Side-chain changes in an antibody Fv designed against a winged helix-turn-helix regulator

The target was a winged helix-turn-helix transcriptional regulator from Chloroflexota, or possibly one domain of it.

Target sequence: MRVISTIQFGKALADETRQKIMALCCCQQLSVSAIAEALGVSQPTISHHLKILKSAGLVRAEREGREVFYTLNQELLAQACCNVAESFAPDHRVSLVE

Starting Fv, numbered sequentially along each chain: VH: EVQLLESGGGLVQPGGSLRLSCAASGFTISNSFMNWVRQAPGKGLEWVSSILVSTGTTYYADSLKGRFTISRDNSKNTLYLQMNSLRAEDTAVYYCARKLNLAFHIWGQGTLVTVSS VL: QSVLTQPPSASGTPGQRVTISCTGTSSDDGDLGLMSWYQQLPGTAPKLLIYGSRLRPSGVPNRFSGSKSGTSASLAISGLRSEDFADYYCGTFELSKKREVFGGGTRLEIK

Structure prediction before any mutation:
Amino acid sequence: MRVISTIQFGKALADETRQKIMALCCCQQLSVSAIAEALGVSQPTISHHLKILKSAGLVRAEREGREVFYTLNQELLAQACCNVAESFAPDHRVSLVE
Amino acid sequence: EVQLLESGGGLVQPGGSLRLSCAASGFTISNSFMNWVRQAPGKGLEWVSSILVSTGTTYYADSLKGRFTISRDNSKNTLYLQMNSLRAEDTAVYYCARKLNLAFHIWGQGTLVTVSS
Amino acid sequence: QSVLTQPPSASGTPGQRVTISCTGTSSDDGDLGLMSWYQQLPGTAPKLLIYGSRLRPSGVPNRFSGSKSGTSASLAISGLRSEDFADYYCGTFELSKKREVFGGGTRLEIK
Repeated sequence: MRVISTIQFGKALADETRQKIMALCCCQQLSVSAIAEALGVSQPTISHHLKILKSAGLVRAEREGREVFYTLNQELLAQACCNVAESFAPDHRVSLVE
Repeated sequence: EVQLLESGGGLVQPGGSLRLSCAASGFTISNSFMNWVRQAPGKGLEWVSSILVSTGTTYYADSLKGRFTISRDNSKNTLYLQMNSLRAEDTAVYYCARKLNLAFHIWGQGTLVTVSS
Repeated sequence: QSVLTQPPSASGTPGQRVTISCTGTSSDDGDLGLMSWYQQLPGTAPKLLIYGSRLRPSGVPNRFSGSKSGTSASLAISGLRSEDFADYYCGTFELSKKREVFGGGTRLEIK
């Protein structure tokens, strides 16, 4: 599993639009046009943010026919959150099992 | 040509169990967001469960209260719904569907489950 | 468990335009509550007509259109034809609760 640095993770999160994109992509596969429609933002702007998220490994891109669909890389996201907690709050374990 | 084909429906007594299958062709479920949606006779559509197959993350309608389990077998390209402790109100046609772009783009034909004494 | 409300029926005559509404019971901010619309012909599985509130999948005629304003969405069908006799469902994904929700359905009758 690819490990993202705390700095890379912080830079990817430090934008309101990118956070909204990640929230949308957590539970569905979305094209640029669908994300743009959901957020009321131009397609070129969404493509720019998706490139940043993809470069950080936080989204996966899958081609199906003529379109590309994006999903959140939940595994990497969870690892990044754990790394943050380990660095700054090592006495507070994060558990995904309840 | 993309298809979903449900099977495993039938008549079952209250308290019984049944496993539904959904065979996918024309696409690979391993990277798909797969769903079960049901429709009681003469009633509307009701979402049952979803699985993001790549991670195994599952979601369930609150009304099911742990009685149903969604799963898959990637080697058979097949989605499953295990239904336990069945009740009369679970009588419905069960559809398998793929969610893509915020909507259910691909639907199977459905399989009927009847829960009756 | 639907929080989406549709009228139970609608009607029109061939060639007319009809609008089917879908109203949420909670105020989503609208930015994340995109709507989908499905047609279900008698005895068949549902078919997607509209996704992303306004977008049509390939193969759906442009006489079907969708719109959304606030907590309300609409499906418009222009140039009504006898084959449009069906049940129509709206649907949305509730992001905060991570669940899929459908409206109760609207039976469209063609006179």

All structures and binding effects described here were computed rather than measured, and may be mistaken.

The first candidate carried heavy L102F and light G33S, and its modelled interaction was stronger than that of the starting design. In CDR-H3, heavy L102 had rested against Q28 and L30 of a target loop. The phenylalanine kept those contacts and also reached the target's helical residues L24, A34 and A38, a nonpolar patch suited to an aromatic ring. Light position 33, in CDR-L1, made no lasting contact before or after. The ring was thus the likelier contributor, although neither mutation was tested alone. This candidate became the running best.

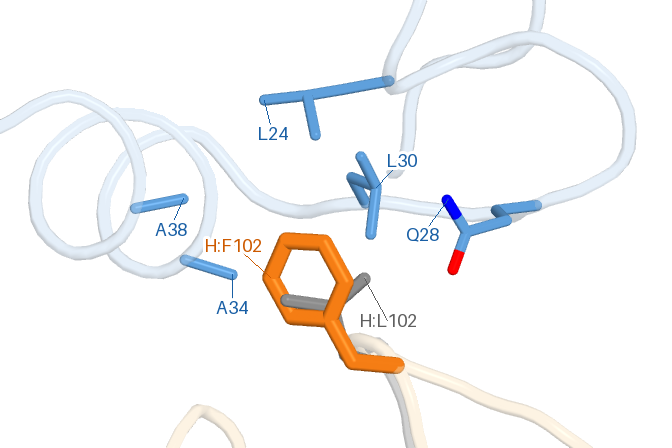
Heavy L102F beside target L24, Q28, L30, A34 and A38, with the old side chain in gray, the new one in orange and target residues in blue. These views use one predicted model apiece and draw its polar contacts as dashes; the text follows the consensus of the predictions, so the two can differ.

Light F93P, in CDR-L3, left the modelled interaction about the same. The phenylalanine had packed against target C27 and Q28, whereas proline made no steady contact. Other contacts shifted, with heavy R98 and light S53 gaining hydrogen bonds to target Q29 and E37, which may have offset the loss. The running best was retained.

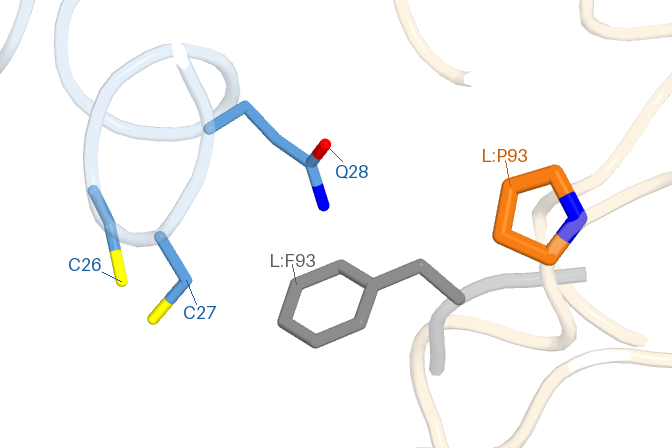
Light F93P with target C26, C27 and Q28.

With heavy L100F, the modelled interaction grew stronger. This CDR-H3 leucine had touched target Q29 and F69, and the phenylalanine packed only on F69, a strand residue offering an aromatic partner. Heavy N31 gained a hydrogen bond to the backbone of target R63, heavy S54 gained one to E62, and heavy T55 met R60, while heavy R98 lost its salt bridge to E64. The benefit, attributable to this single mutation, may have come from ring-to-ring packing or from better seating along the target's strands. It was carried forward.

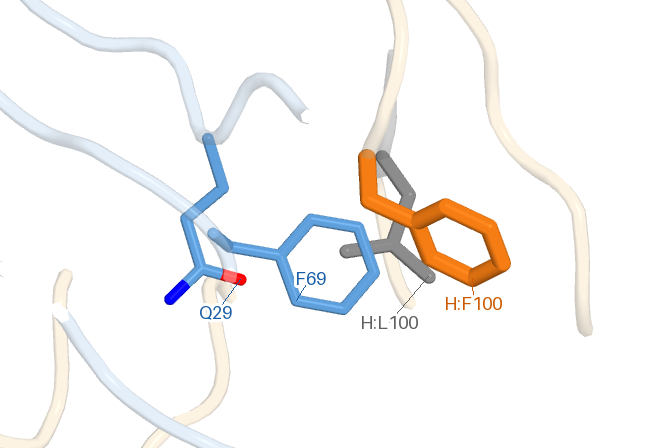
Heavy L100F with target Q29 and F69.

The pair heavy F27Y/F102W weakened the modelled interaction. Heavy position 27, in CDR-H1, only grazed target E64 with either ring. Tryptophan at heavy 102 still covered target L30, A34 and A38 but lost L24 and Q28, suggesting that the indole fitted the patch less well, though its effect was not isolated. The salt bridge from heavy R98 to target E64 returned without rescuing the candidate, which was set aside.

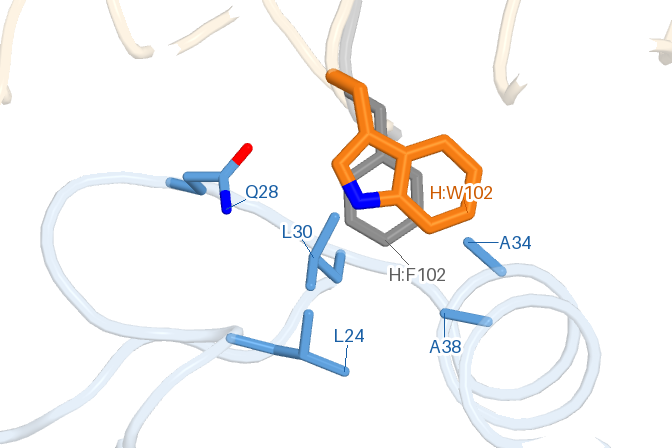
Heavy F102W with target L24, Q28, L30, A34 and A38.

Combining heavy Y59L with light L32Y gave a weaker modelled interaction. Heavy Y59, in CDR-H2, had packed on target C27 and hydrogen-bonded to Q74, and light L32, in CDR-L1, had packed on target L24. Neither replacement held a steady contact, and the hydrogen bonds to target E62 and R63 also disappeared. Either mutation could have been responsible, and neither was kept.

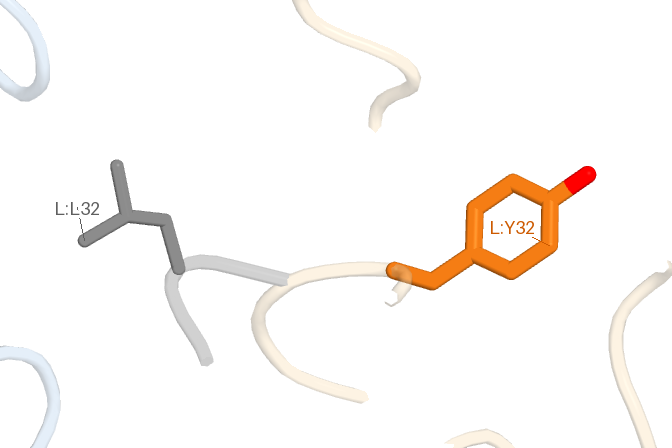
Light L32Y, with the old binder laid onto the new pose and no target residue near enough to be drawn.

Heavy F102Y made the modelled interaction much weaker. The tyrosine retained target Q28, L30 and A34 and formed a hydrogen bond to the A34 backbone, but no longer packed on L24 or A38. Because the only chemical difference was a hydroxyl, the patch probably accommodated a polar ring tip poorly. Burying such a group means stripping away its water, a cost that a new hydrogen bond need not repay. Phenylalanine stayed.

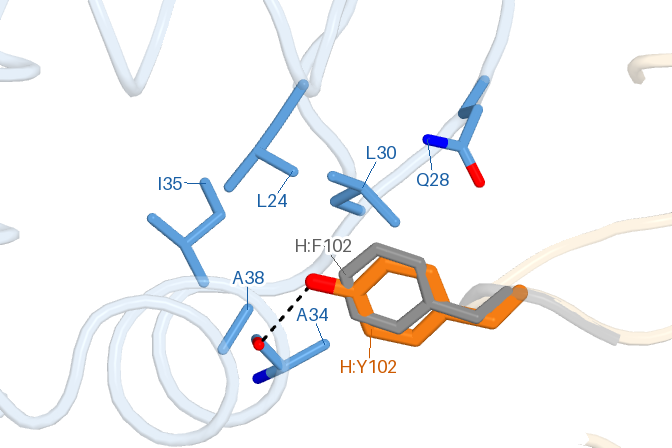
Heavy F102Y with target L24, Q28, L30, A34, I35 and A38.

The next candidate joined heavy Y59K to light G52R, and the modelled interaction weakened sharply. The lysine merely brushed target C27 and lacked the tyrosine's hydrogen bond to Q74. In CDR-L2, where glycine had made no steady contact, arginine packed on target S33 and A34, hydrogen-bonded to S33 and formed a salt bridge with E37. These gains did not explain the outcome. Loss of the tyrosine or the cost of confining a long, charged side chain might have outweighed them. Both mutations were discarded.

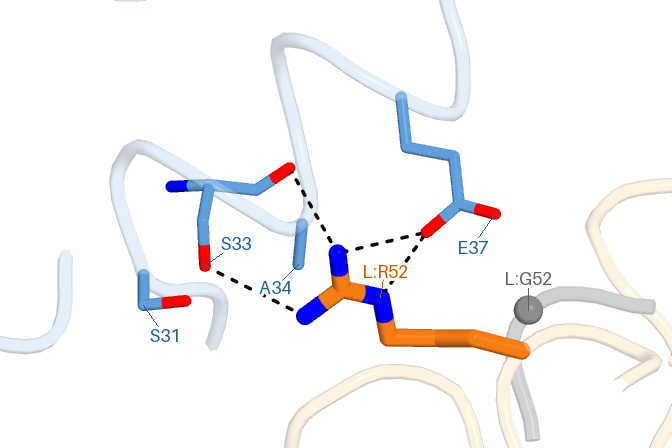
Light G52R with target S31, S33, A34 and E37.

Heavy F27I/T55V produced no appreciable change in the modelled interaction. Isoleucine packed on target E64, which the phenylalanine had only skimmed, and in CDR-H2 valine lay against target R60 as the similarly shaped threonine had. Nonpolar contact with these charged residues apparently offered little, and the running best stood.

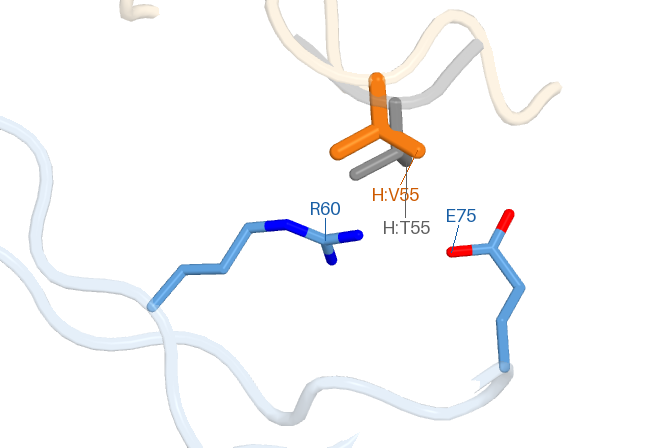
Heavy T55V with target R60 and E75.

When heavy F33N was paired with light G52I, the modelled interaction became stronger. Heavy F33, in CDR-H1, had packed on target C27 and Q29 and made a backbone hydrogen bond to Q29, while asparagine had only glancing contact with that loop. Light I52 filled the space beside target A34, E37 and A38, where a compact hydrophobic side chain could plausibly cover the small alanines without bringing in a charge. Heavy L52 and V53 also settled against target C27 and T71, respectively, as contacts with R60, E62 and R63 fell away. Credit could not be divided between the mutations, and both entered the running best.

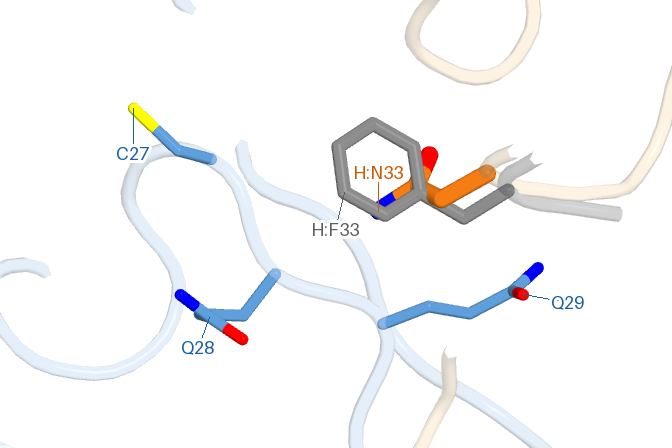
Heavy F33N with target C27, Q28 and Q29.

A much weaker modelled interaction followed from heavy N101G with light R54W. Heavy N101, in CDR-H3, had formed a backbone-to-backbone hydrogen bond with target Q29, bonded to both the backbone and side chain of S31, and packed on A34. Light R54, in CDR-L2, had made a salt bridge with target E37. The mutations removed both polar side chains, and the complex could no longer be placed reliably, so no new contacts could be read. The candidate was dropped.

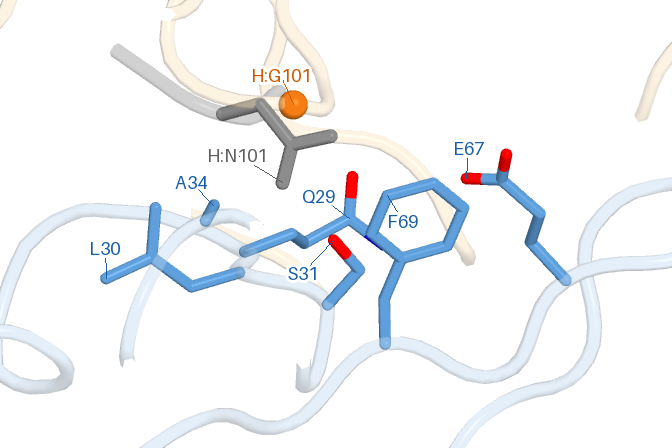
Heavy N101G with target Q29, L30, S31, A34, E67 and F69.

On its own, heavy N101W weakened the modelled interaction greatly. Again no dependable binding arrangement emerged, this time with light R54 intact. Tryptophan was probably too bulky for the site and could not reproduce the small amide's hydrogen bonds to target S31. The asparagine was retained.

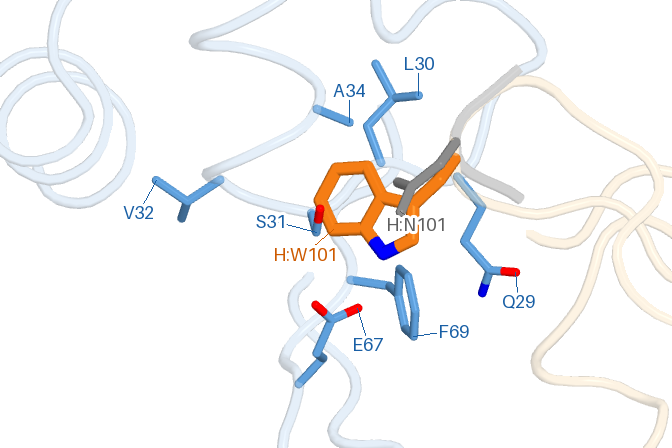
Heavy N101W laid onto the earlier design's pose, with target Q29, L30, S31, V32, A34, E67 and F69.

The modelled interaction was essentially unchanged by heavy S54G. This CDR-H2 serine had by then only a marginal contact with target R60, and glycine had none that persisted, so there was apparently little to lose. Light L95 gained packing on target C26, but the running best remained in place.

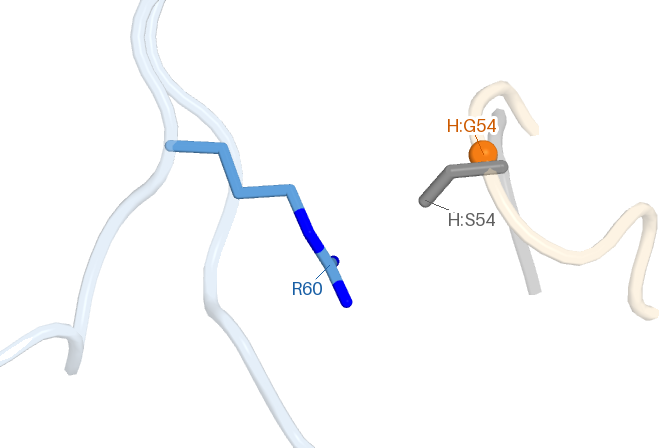
Heavy S54G with target R60.

Heavy N101H together with light L55V left the modelled interaction far weaker. Histidine preserved the backbone bond to target Q29, packed on L30, S31, A34 and F69, and hydrogen-bonded to E67, but the bonds to S31 were gone. Light position 55, in CDR-L2, packed on target E37 with either side chain. Although the valine could not be excluded as a cause, the result suggested, as glycine and tryptophan had, that the asparagine's pairing with target S31 was hard to replace. Neither mutation was adopted.

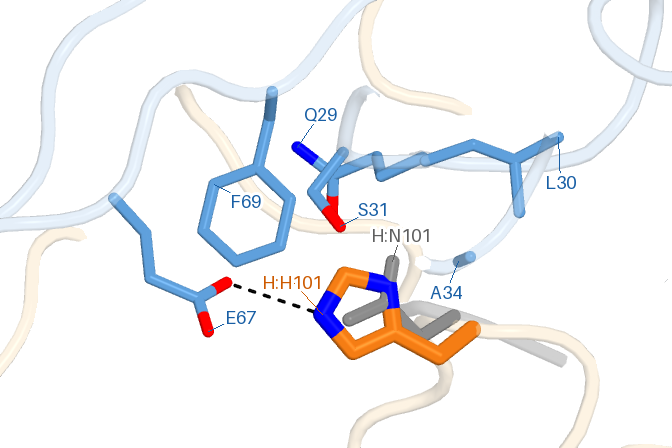
Heavy N101H with target Q29, L30, S31, A34, E67 and F69.

Heavy F102L with light F93Y kept the modelled interaction roughly level. The restored leucine held target Q28 and L30 but gave up L24, and the tyrosine only grazed C27 and Q28, where phenylalanine had packed on C27. Heavy N33 gained packing and hydrogen bonds along the same target loop, perhaps in compensation. Leucine therefore appeared tolerable at heavy 102 in this setting, and loss of L24 contact alone seemed insufficient to explain the earlier results with tyrosine and tryptophan. The running best was not replaced.

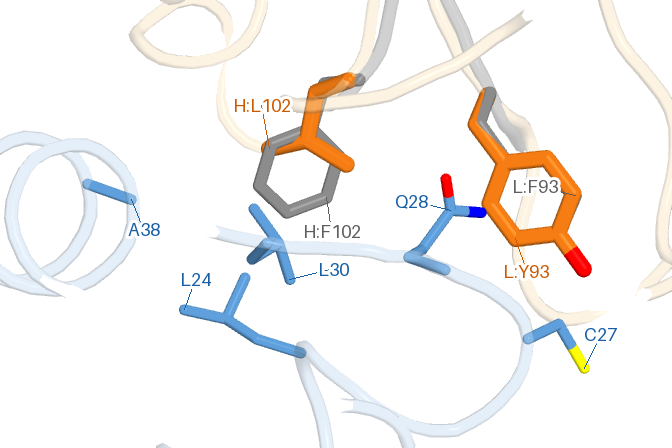
Heavy F102L and light F93Y with target L24, C27, Q28, L30 and A38.

Heavy F27M made no real difference to the modelled interaction. Methionine, like phenylalanine, scarcely reached target E64, consistent with a position at the margin of the interface. It was not carried forward.

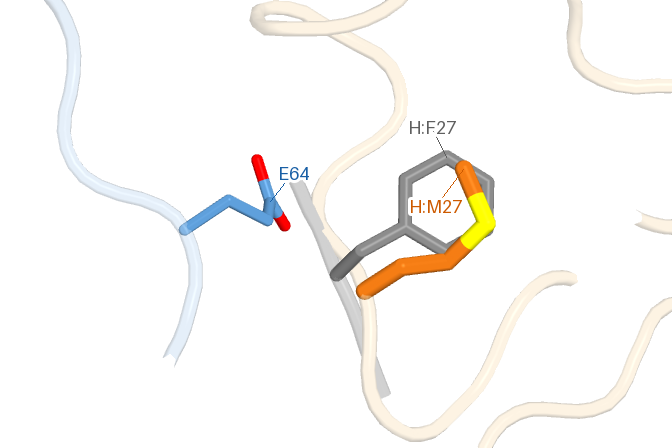
Heavy F27M with target E64.

With heavy G26D/T55S, the modelled interaction held steady. The CDR-H1 aspartate remained at the fringe of target E64, apparently too loosely engaged for the like charges to matter, and serine gave up only the threonine's faint contact with target E75. The running best stayed as it was.

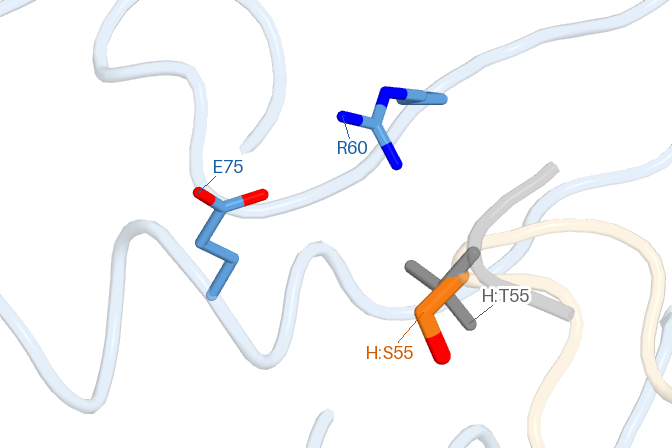
Heavy T55S with target R60 and E75.

The best design overall carried heavy F33N/L100F/L102F and light G33S/G52I. Its modelled interaction was far stronger than the starting design's, and its interface was predicted with confidence.

Final Fv: VH: EVQLLESGGGLVQPGGSLRLSCAASGFTISNSNMNWVRQAPGKGLEWVSSILVSTGTTYYADSLKGRFTISRDNSKNTLYLQMNSLRAEDTAVYYCARKFNFAFHIWGQGTLVTVSS VL: QSVLTQPPSASGTPGQRVTISCTGTSSDDGDLSLMSWYQQLPGTAPKLLIYISRLRPSGVPNRFSGSKSGTSASLAISGLRSEDFADYYCGTFELSKKREVFGGGTRLEIK

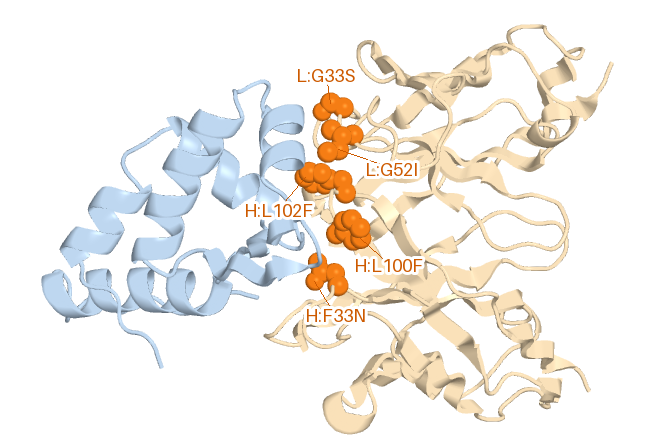
The final complex, with the target in pale blue, the binder in pale orange and side chains that differ from the start as orange spheres.

The predictions favored a binder centred on the target loop from C27 to S31, with CDR-H3 carrying the core of the interface. They called for asparagine at heavy 101 to hydrogen-bond with target Q29 and S31, phenylalanine at heavy 100 against target F69, and a nonpolar residue at heavy 102, phenylalanine or possibly leucine, against target Q28 and L30. On the target's helix, the favored design placed the compact, hydrophobic light I52 over A34 and A38, with light R54 and L55 meeting E37. Heavy L52, heavy Y59 and light F93 surrounded target C27, while heavy N31 bonded to target Q29 and heavy V53 covered T71.

The predictions argued most directly against tryptophan at heavy 101 and tyrosine at heavy 102. From paired mutations, they also cautioned against other replacements of heavy N101, tryptophan at heavy 102, leucine or lysine at heavy 59, tyrosine at light 32 and arginine at light 52. Changes at heavy 26, 27, 54 and 55 offered little, and additional hydrogen bonds or salt bridges did not by themselves strengthen predicted binding.